Side-chain swaps in a minibinder against a LexA DNA-binding domain protein

The target was the LexA repressor DNA-binding domain-containing protein from Enterococcus.

Target sequence: MPRKDRILLFIDEYMQAQGCAPTIREICANEEIKTTSLVYRHLLRLEKRGLIYRAYRFKSRSVRFTDEGKVYVKALRQALLADEKQTHANEE

Starting binder sequence: PSYDELEDILKSINERVDEILGDPEADAGNFEATIAAAAEILGNPESARTVAENADADIPDQIEILAQLQ

Predicted complex (target, then binder):
């Protein structure tokens, strides 16, 4: 799975579990990446796609989903679950 | 420069790094690419090295480093 999609899934899960956005350092830890700039560049690409935005410019935990981003991550999770677990419709 | 302008500079450096590396999944070459990108944008090799040396810092700290280099 592309790293950008893993990052979106993590942000969504983190927000649901913790009630706030993860820091870039926490995303690094989840992805086993040492370099914050690499994650930052992924976030810049996701912002350009219109999937996320930053609520404030130079503060941590500023990442938010756009409405399109919410739809995208939900579809991504559904496709991942269908692929890994096979739907019961396919297991009749 | 304002913090908004400094963040735009950092964003430009990282967008240029992205162009140099060509692979968003690549971790290798990040230091060298950051030096090249920052040298191109800042016009100062010492400043570019400082930016690259701090690519592991939190993003607000990287913005502060750019402020100190001005």
């Amino acid at each position: 799975m592309p790293r950008k999609d893993r990052i979106l899934l993590f942000i969504d899960e983190y927000m649901q579990a913790q009630g706030c956005a993860p820091t870039i350092r926490e995303i690094c830890a989840n992805e086993e990446i040492k370099t914050t700039s690499l994650v930052y560049r992924h976030l810049l690409r996701l912002e350009k796609r219109g999937l996320i935005y930053r609520a404030y410019r130079f503060k941590s935990r500023s990442v938010r989903f756009t409405d399109e981003g919410k739809v995208y991550v939900k579809a991504l999770r559904q496709a991942l679950l269908a692929d890994e677990k096979q739907t019961h419709a396919n297991e009749e | 420069p304002s913090y908004d302008e400094l963040e735009d500079i950092l964003k430009s450096i990282n967008e240029r790094v992205d162009e140099i590396l060509g692979d968003p999944e690549a971790d290798a070459g990040n230091f060298e690419a950051t030096i090249a990108a920052a040298a191109e944008i800042l016009g100062n090799p010492e400043s570019a090295r400082t930016v690259a040396e701090n690519a592991d810092a939190d993003i607000p700290d990287q913005i502060e480093i750019l402020a100190q280099l001005q």

Nothing was measured in a laboratory; structures and outcomes alike were computed predictions.

(1) The E7→D + A55→T mutant was predicted to engage the target more strongly than the starting binder did. In the binder's first helix, the shorter D7 kept the salt bridges to target R54 and R57 and also settled against R57 and F58. Binder loop residue 55 retained its backbone hydrogen bonds to target T36 and S37, while the branched threonine added packing against S37. Either closer fit may have helped, and both swaps were carried forward.

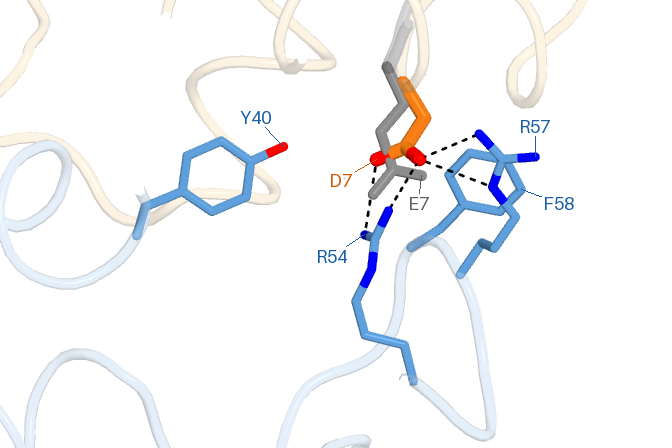
E7→D beside target Y40, R54, R57 and F58, with the old side chain gray, the new one orange and target residues blue. Each close-up shows one of several predicted models, with close polar atoms joined by dashes; only those that persist from model to model count as bonds in the text.

(2) With E25→D + D27→E, the modelled binder outperformed the best design so far, and both swaps were kept. The charges stayed the same, but their reach changed. Binder loop residue D25 preserved the salt bridge to target R3 and gained a hydrogen bond to H42. In the second helix, binder E27 traded a hydrogen bond to target T35 for packing against L38. Binder D18 also lost hold of target R41.

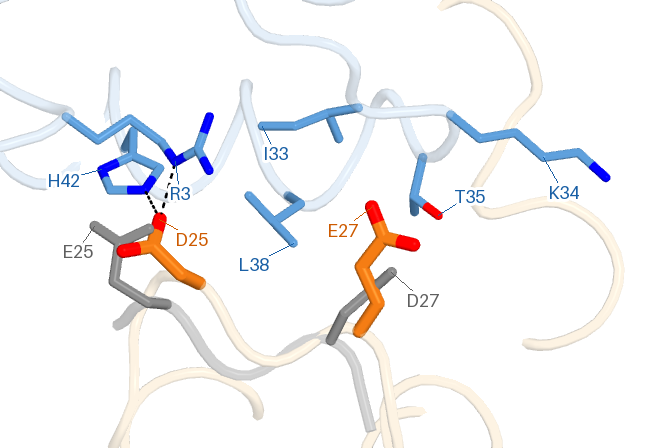
E25→D and D27→E with target R3, T35, L38 and H42.

(3) The N14→S mutant was predicted to bind far worse. In the binder's first helix, N14 had lain against target Y40 and R41 and hydrogen-bonded to R41. Serine kept the packing but lost the bond, probably because its hydroxyl could not reach as far as the amide. Binder T55 also lost a backbone hydrogen bond to target S37, and a restored salt bridge from binder D18 to target R41 did not compensate.

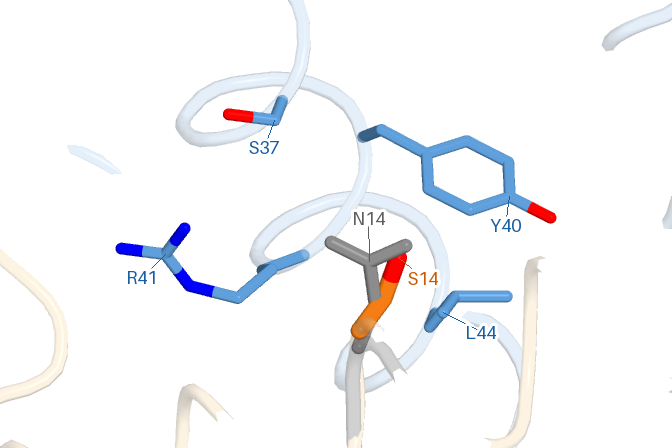
N14→S with target S37, Y40, R41 and L44.

(4) The P24→I + Q62→M mutant was expected to engage the target far less strongly than the best design so far. Binder loop residue P24 had rested against target H42 and R45, and binder Q62, in the fourth helix, had hydrogen-bonded to target S37. The mutant could not be placed reliably on the target. Losing either proline's rigidity or glutamine's polar amide could have been responsible.

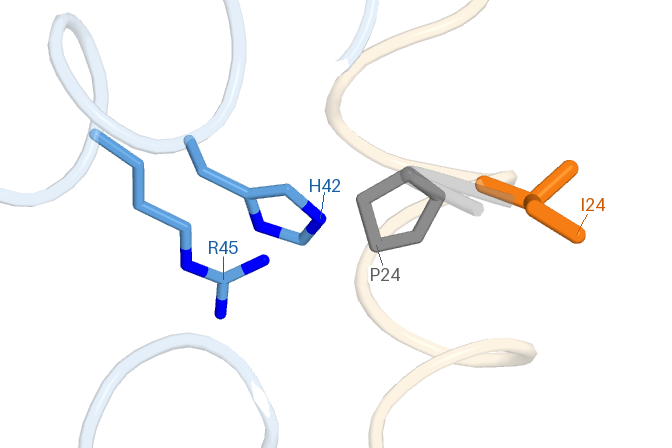
P24→I with target H42 and R45.

(5) With K11→E + D25→L + N30→H, predicted binding fell far below that of the best design so far. Binder K11 had leaned on target L44, binder D25 had bonded to target R3 and H42, and binder N30 to target R41. No dependable binding arrangement emerged. Leucine could not have replaced aspartate's salt bridge, but the charge reversal and the new histidine ring may also have contributed.

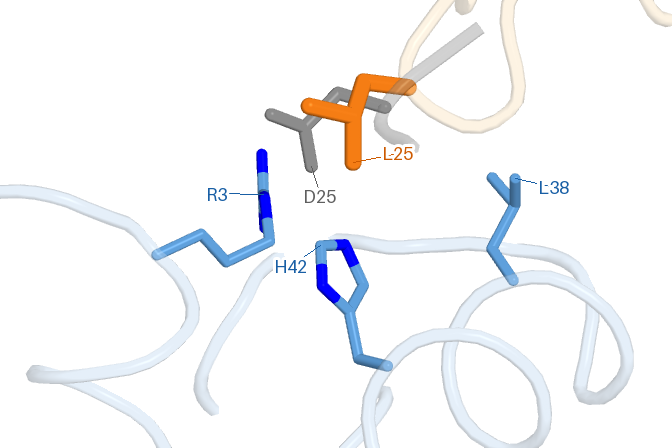
D25→L with target R3, L38 and H42.

(6) The Y3→V + V17→D + D18→W mutant was computed to bind far worse. Along the binder's first helix, Y3 had touched target F58, V17 had touched target R41, and D18 had formed a salt bridge with target R45. The swaps removed an aromatic ring, put a charge at a packing position and replaced an acid with a bulky indole. The mutant's placement was too uncertain to show which mattered.

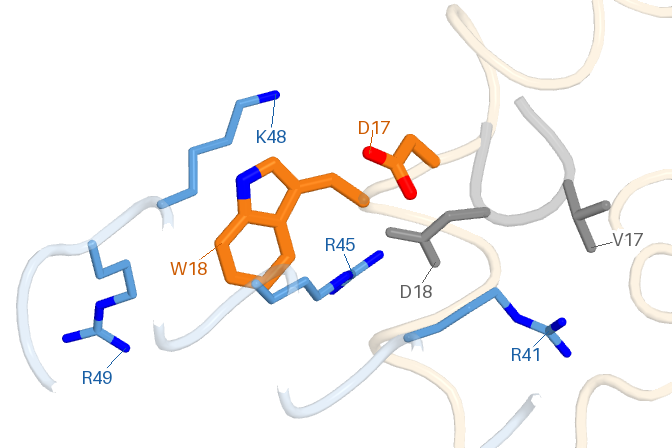
D18→W and V17→D, laid onto the earlier design's pose, with target R41, R45, K48 and R49.

(7) The D18→W + P24→W mutant was predicted to engage the target far more weakly than the best design so far. Binder D18 and P24 had both met target R45, one from the first helix and the other from the following loop. No trustworthy complex resulted. The tryptophans may have crowded this patch, and neither could supply the charge that had paired with the arginine.

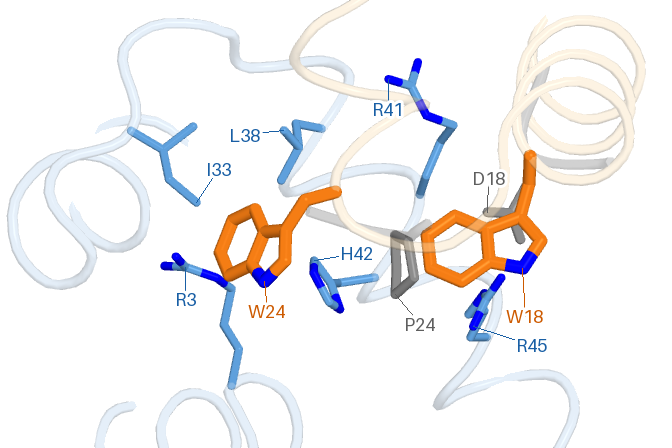
P24→W and D18→W, laid onto the earlier design's pose, with target R3, L38, R41, H42 and R45.

(8) With Y3→W + T55→Y, the modelled binder underperformed the best design so far. Binder W3 still met target F58. Binder Y55, however, lay against target T35 instead of S37 and kept only part of the backbone bonding that threonine had made to target T36 and S37. Binder E27 also left target L38. The large ring at position 55 plausibly disturbed the loop's close approach, although it was not tested alone.

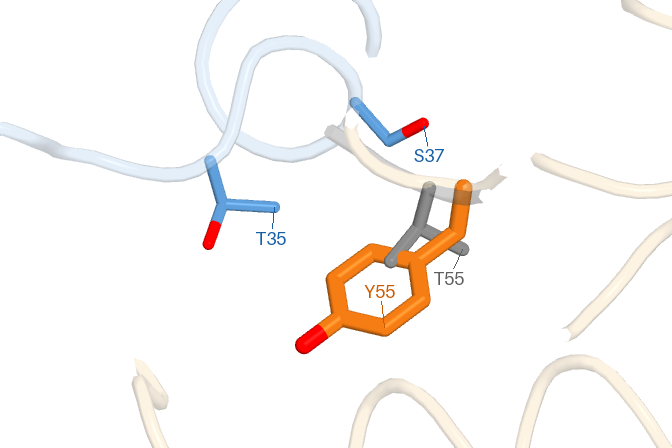
T55→Y with target T35 and S37.

(9) The E15→S + A57→Y mutant was predicted to bind worse. In the first helix, binder E15 had only grazed target L44 and K48, and serine still brushed L44. Binder loop residue 57 kept its backbone hydrogen bond to target T36, while binder D4 lost its packing against target R57. These small changes did not clearly explain the decline.

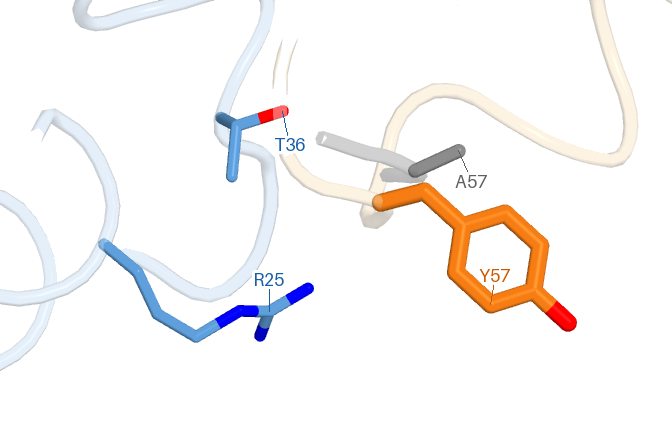
A57→Y with target R25 and T36.

(10) The D4→E + N30→F + T55→A mutant was expected to engage the target far less strongly than the best design so far. Binder E4 lost aspartate's salt bridge to target R57, and binder A55 lost threonine's packing against target S37. Binder F30 spread over target T35, S37 and R41 but gave up the hydrogen bond to R41. Hydrogen bonds from binder N14, P24 and Q62 also vanished, suggesting that the new packing was a poor exchange for the polar network.

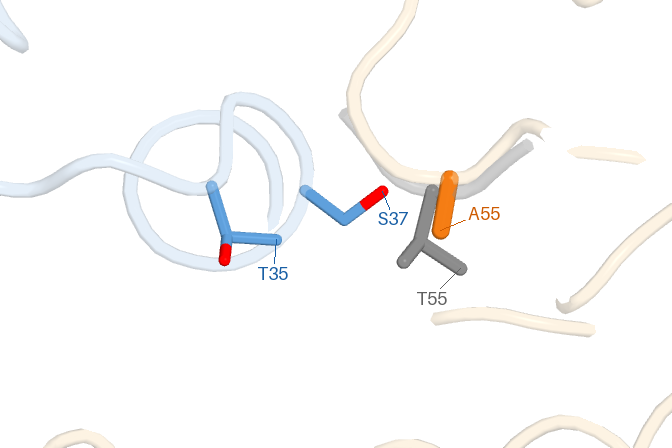
T55→A with target T35 and S37.

(11) With D7→E + T55→A + A57→K, the binder fell far short of the best design so far in predicted binding. Binder E7 kept the salt bridges but no longer nestled against target R57. Binder A55 lost its packing against target S37 and its backbone bond to T36, which the backbones of binder K57 and, newly, D56 engaged. Undoing the first mutant's swaps was a likely cause, though the lysine's share was not isolated.

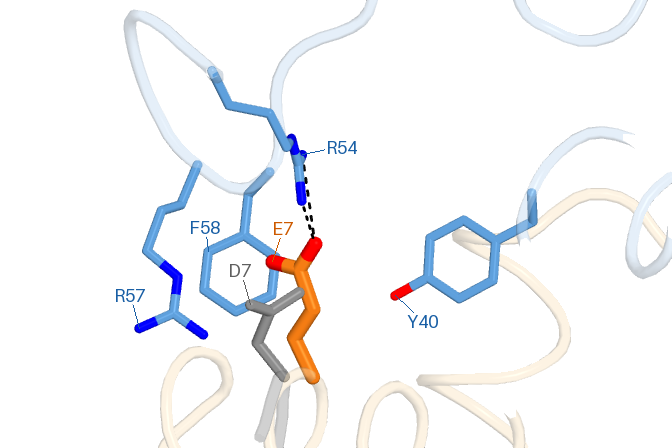
D7→E with target Y40, R54, R57 and F58.

(12) The N30→E mutant was computed to bind far worse. From the binder's second helix, N30 had hydrogen-bonded to target R41. Glutamate might have seemed a natural partner for arginine, yet this swap alone left the binder without a credible position on the target. The site apparently depended on asparagine's shorter length or neutral amide more than on charge attraction.

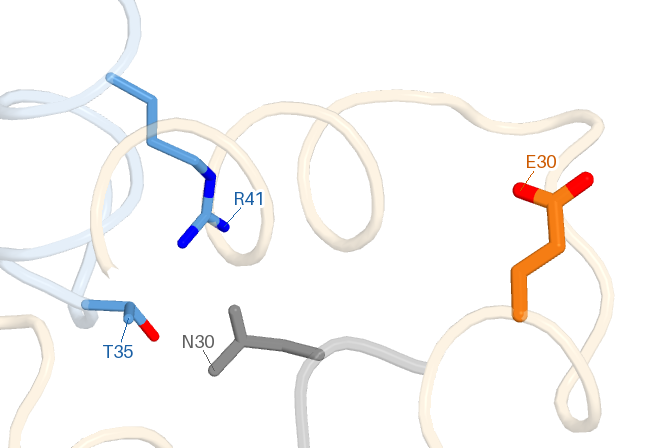
N30→E, laid onto the earlier design's pose, with target T35 and R41.

(13) The D8→A mutant was predicted to engage the target about as strongly as the best design so far, and was not kept. Alanine removed this first-helix position's salt bridge to target R57. That arginine also lost its salt bridge with binder D7 and its packing with binder D4. Charge pairing with target R57 therefore seemed to contribute little, as is common for salt bridges exposed to water.

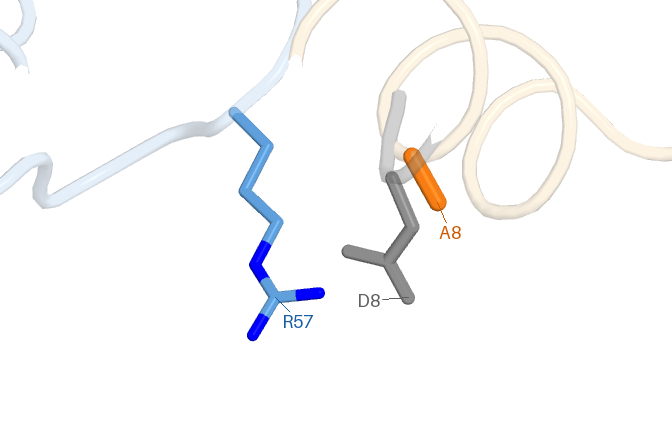
D8→A with target R57.

(14) With D4→R + A57→K + I59→M, the modelled binder outperformed the best design so far, and all three swaps were carried forward. In the fourth helix, binder M59 kept isoleucine's packing against target I24 and Y40 and extended it to T36. Binder K57 preserved the backbone bond to target T36. Binder R4 replaced a salt bridge with a like charge near target R57, and binder L10 left target Y40. The longer, flexible methionine may have outweighed these losses, but no swap could be credited individually.

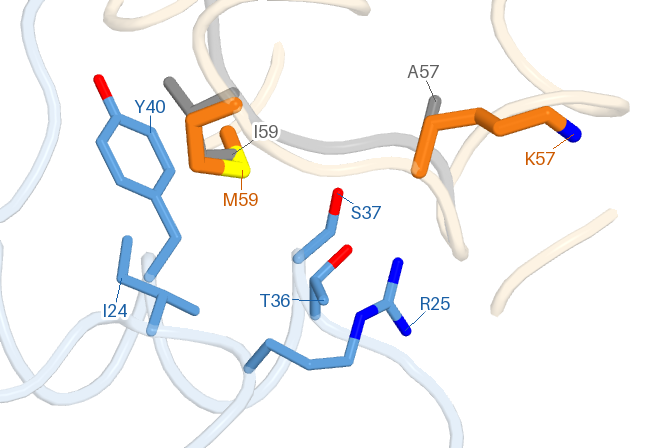
I59→M and A57→K with target I24, R25, T36, S37 and Y40.

(15) The I63→L mutant was predicted to bind about as well, and was not adopted. In the binder's fourth helix, I63 had rested against target F58, whereas the differently branched leucine made no persistent contact. That hydrophobic touch appeared dispensable.

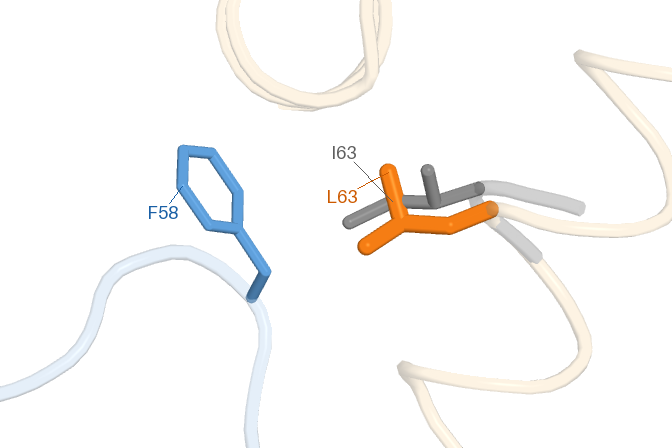
I63→L with target F58.

(16) The N14→W + D56→L mutant was expected to engage the target far more weakly than the best design so far. Binder N14 had fitted against target Y40 and R41, and the backbone of binder D56 had bonded to target R25. The new complex was too uncertain to interpret. Together with the serine result, this suggested that binder position 14 needed a polar group of a particular size, although leucine may have added to the loss.

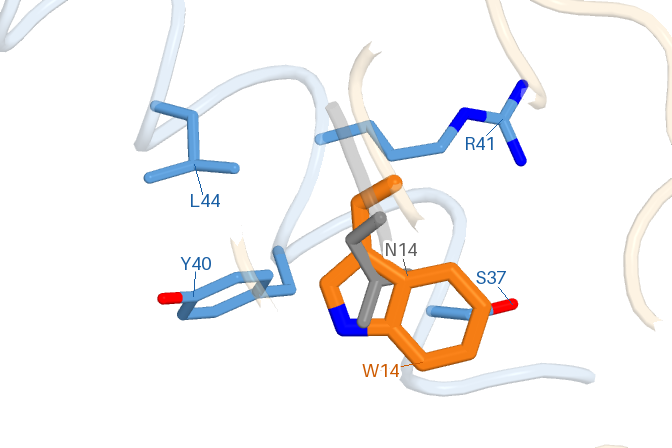
N14→W with target S37, Y40, R41 and L44.

(17) With A26→N, the binder surpassed the best design so far in predicted binding, and the swap was kept. Binder loop residue A26 had scarcely reached target L38, and asparagine made no lasting contact of its own. Nearby, however, the backbone of binder G22 gained a hydrogen bond to target R45. The benefit may have been indirect, through a change in the loop's preferred shape.

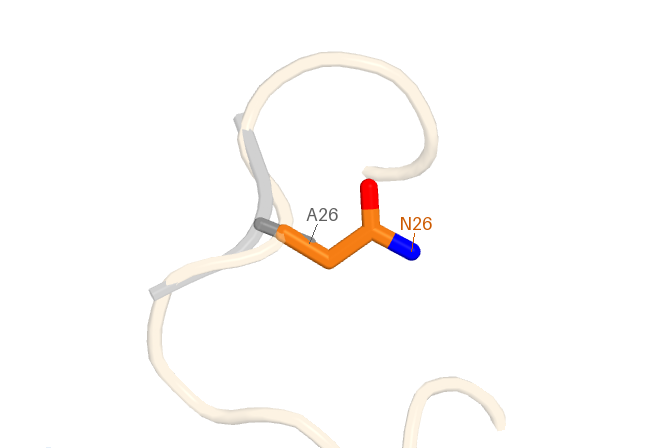
A26→N, with no target residue close enough to be drawn.

(18) The D56→T + M59→L mutant was computed to bind worse. Binder T56 kept the backbone bond to target R25 and added packing against K34, while binder E27 gained contacts with target K34 and T35. Binder L59 still met target I24 and Y40 but no longer reached T36. Leucine's shorter reach, or the removal of an acid near basic target residues, may have cost more than the new contacts returned.

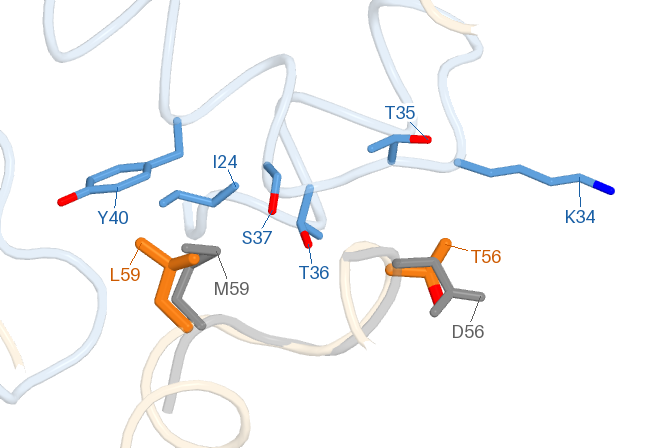
D56→T and M59→L with target I24, K34, T35, T36 and Y40.

(19) The P24→Y + K57→T mutant was predicted to engage the target far less strongly than the best design so far. Binder T57 maintained the backbone bond to target T36, but binder Y24 lost proline's contacts with target H42 and R45. Its neighbour D25 abandoned target R3 and H42 for salt bridges with R41 and R45. This shift pointed to a loop rearranged without its proline, though the swaps were not separated.

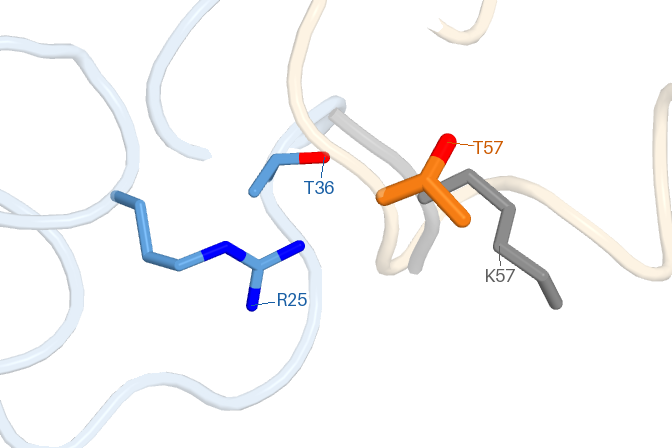
K57→T with target R25 and T36.

The best design overall was mutant 17, which carried D4→R + E7→D + E25→D + A26→N + D27→E + A55→T + A57→K + I59→M. It was predicted to bind far better than the starting design, with a confidently modelled interface.

Final binder sequence: PSYRELDDILKSINERVDEILGDPDNEAGNFEATIAAAAEILGNPESARTVAENTDKDMPDQIEILAQLQ

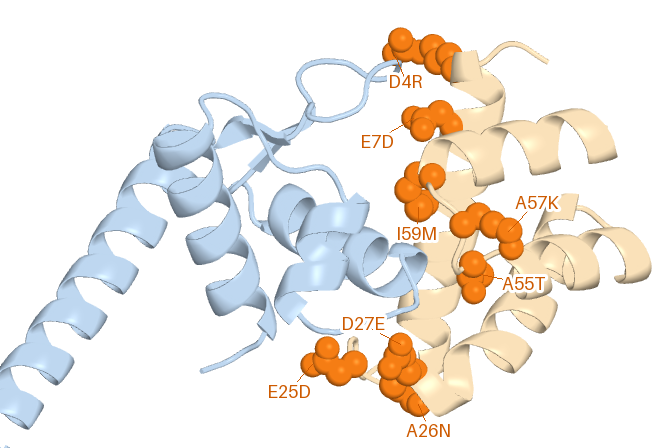
The whole final complex, with the target pale blue, the binder pale orange and side chains that differ from the start as orange spheres.

The predictions favored a precise polar fit around target R41, supplied by asparagines at binder positions 14 and 30; a single swap at either was very costly. Beside them, the best design held target R45, H42 and R3 through an acid at binder position 18, proline at 24 and aspartate at 25, with N26 apparently supporting the loop. Around target T36, S37 and Y40, the favored binder combined close backbone hydrogen bonding with a compact threonine at 55 and a flexible, hydrophobic methionine at 59. Apart from those at 14, 26 and 30, these preferences rested on combined swaps and were less certain.

The predictions were more tolerant near target R57 and F58, where binder D8 and I63 could give up their contacts, although the shorter acid at binder position 7 accompanied a gain. Binder position 57 bonded through its backbone with every side chain tried. The changes to avoid were replacing the central asparagines or the loop proline, and introducing large aromatic rings at binder positions 14, 18, 24, 30 or 55. Although this target surface was rich in arginine, the predictions seemed to favor suitable side-chain length and hydrogen-bond geometry over added negative charge.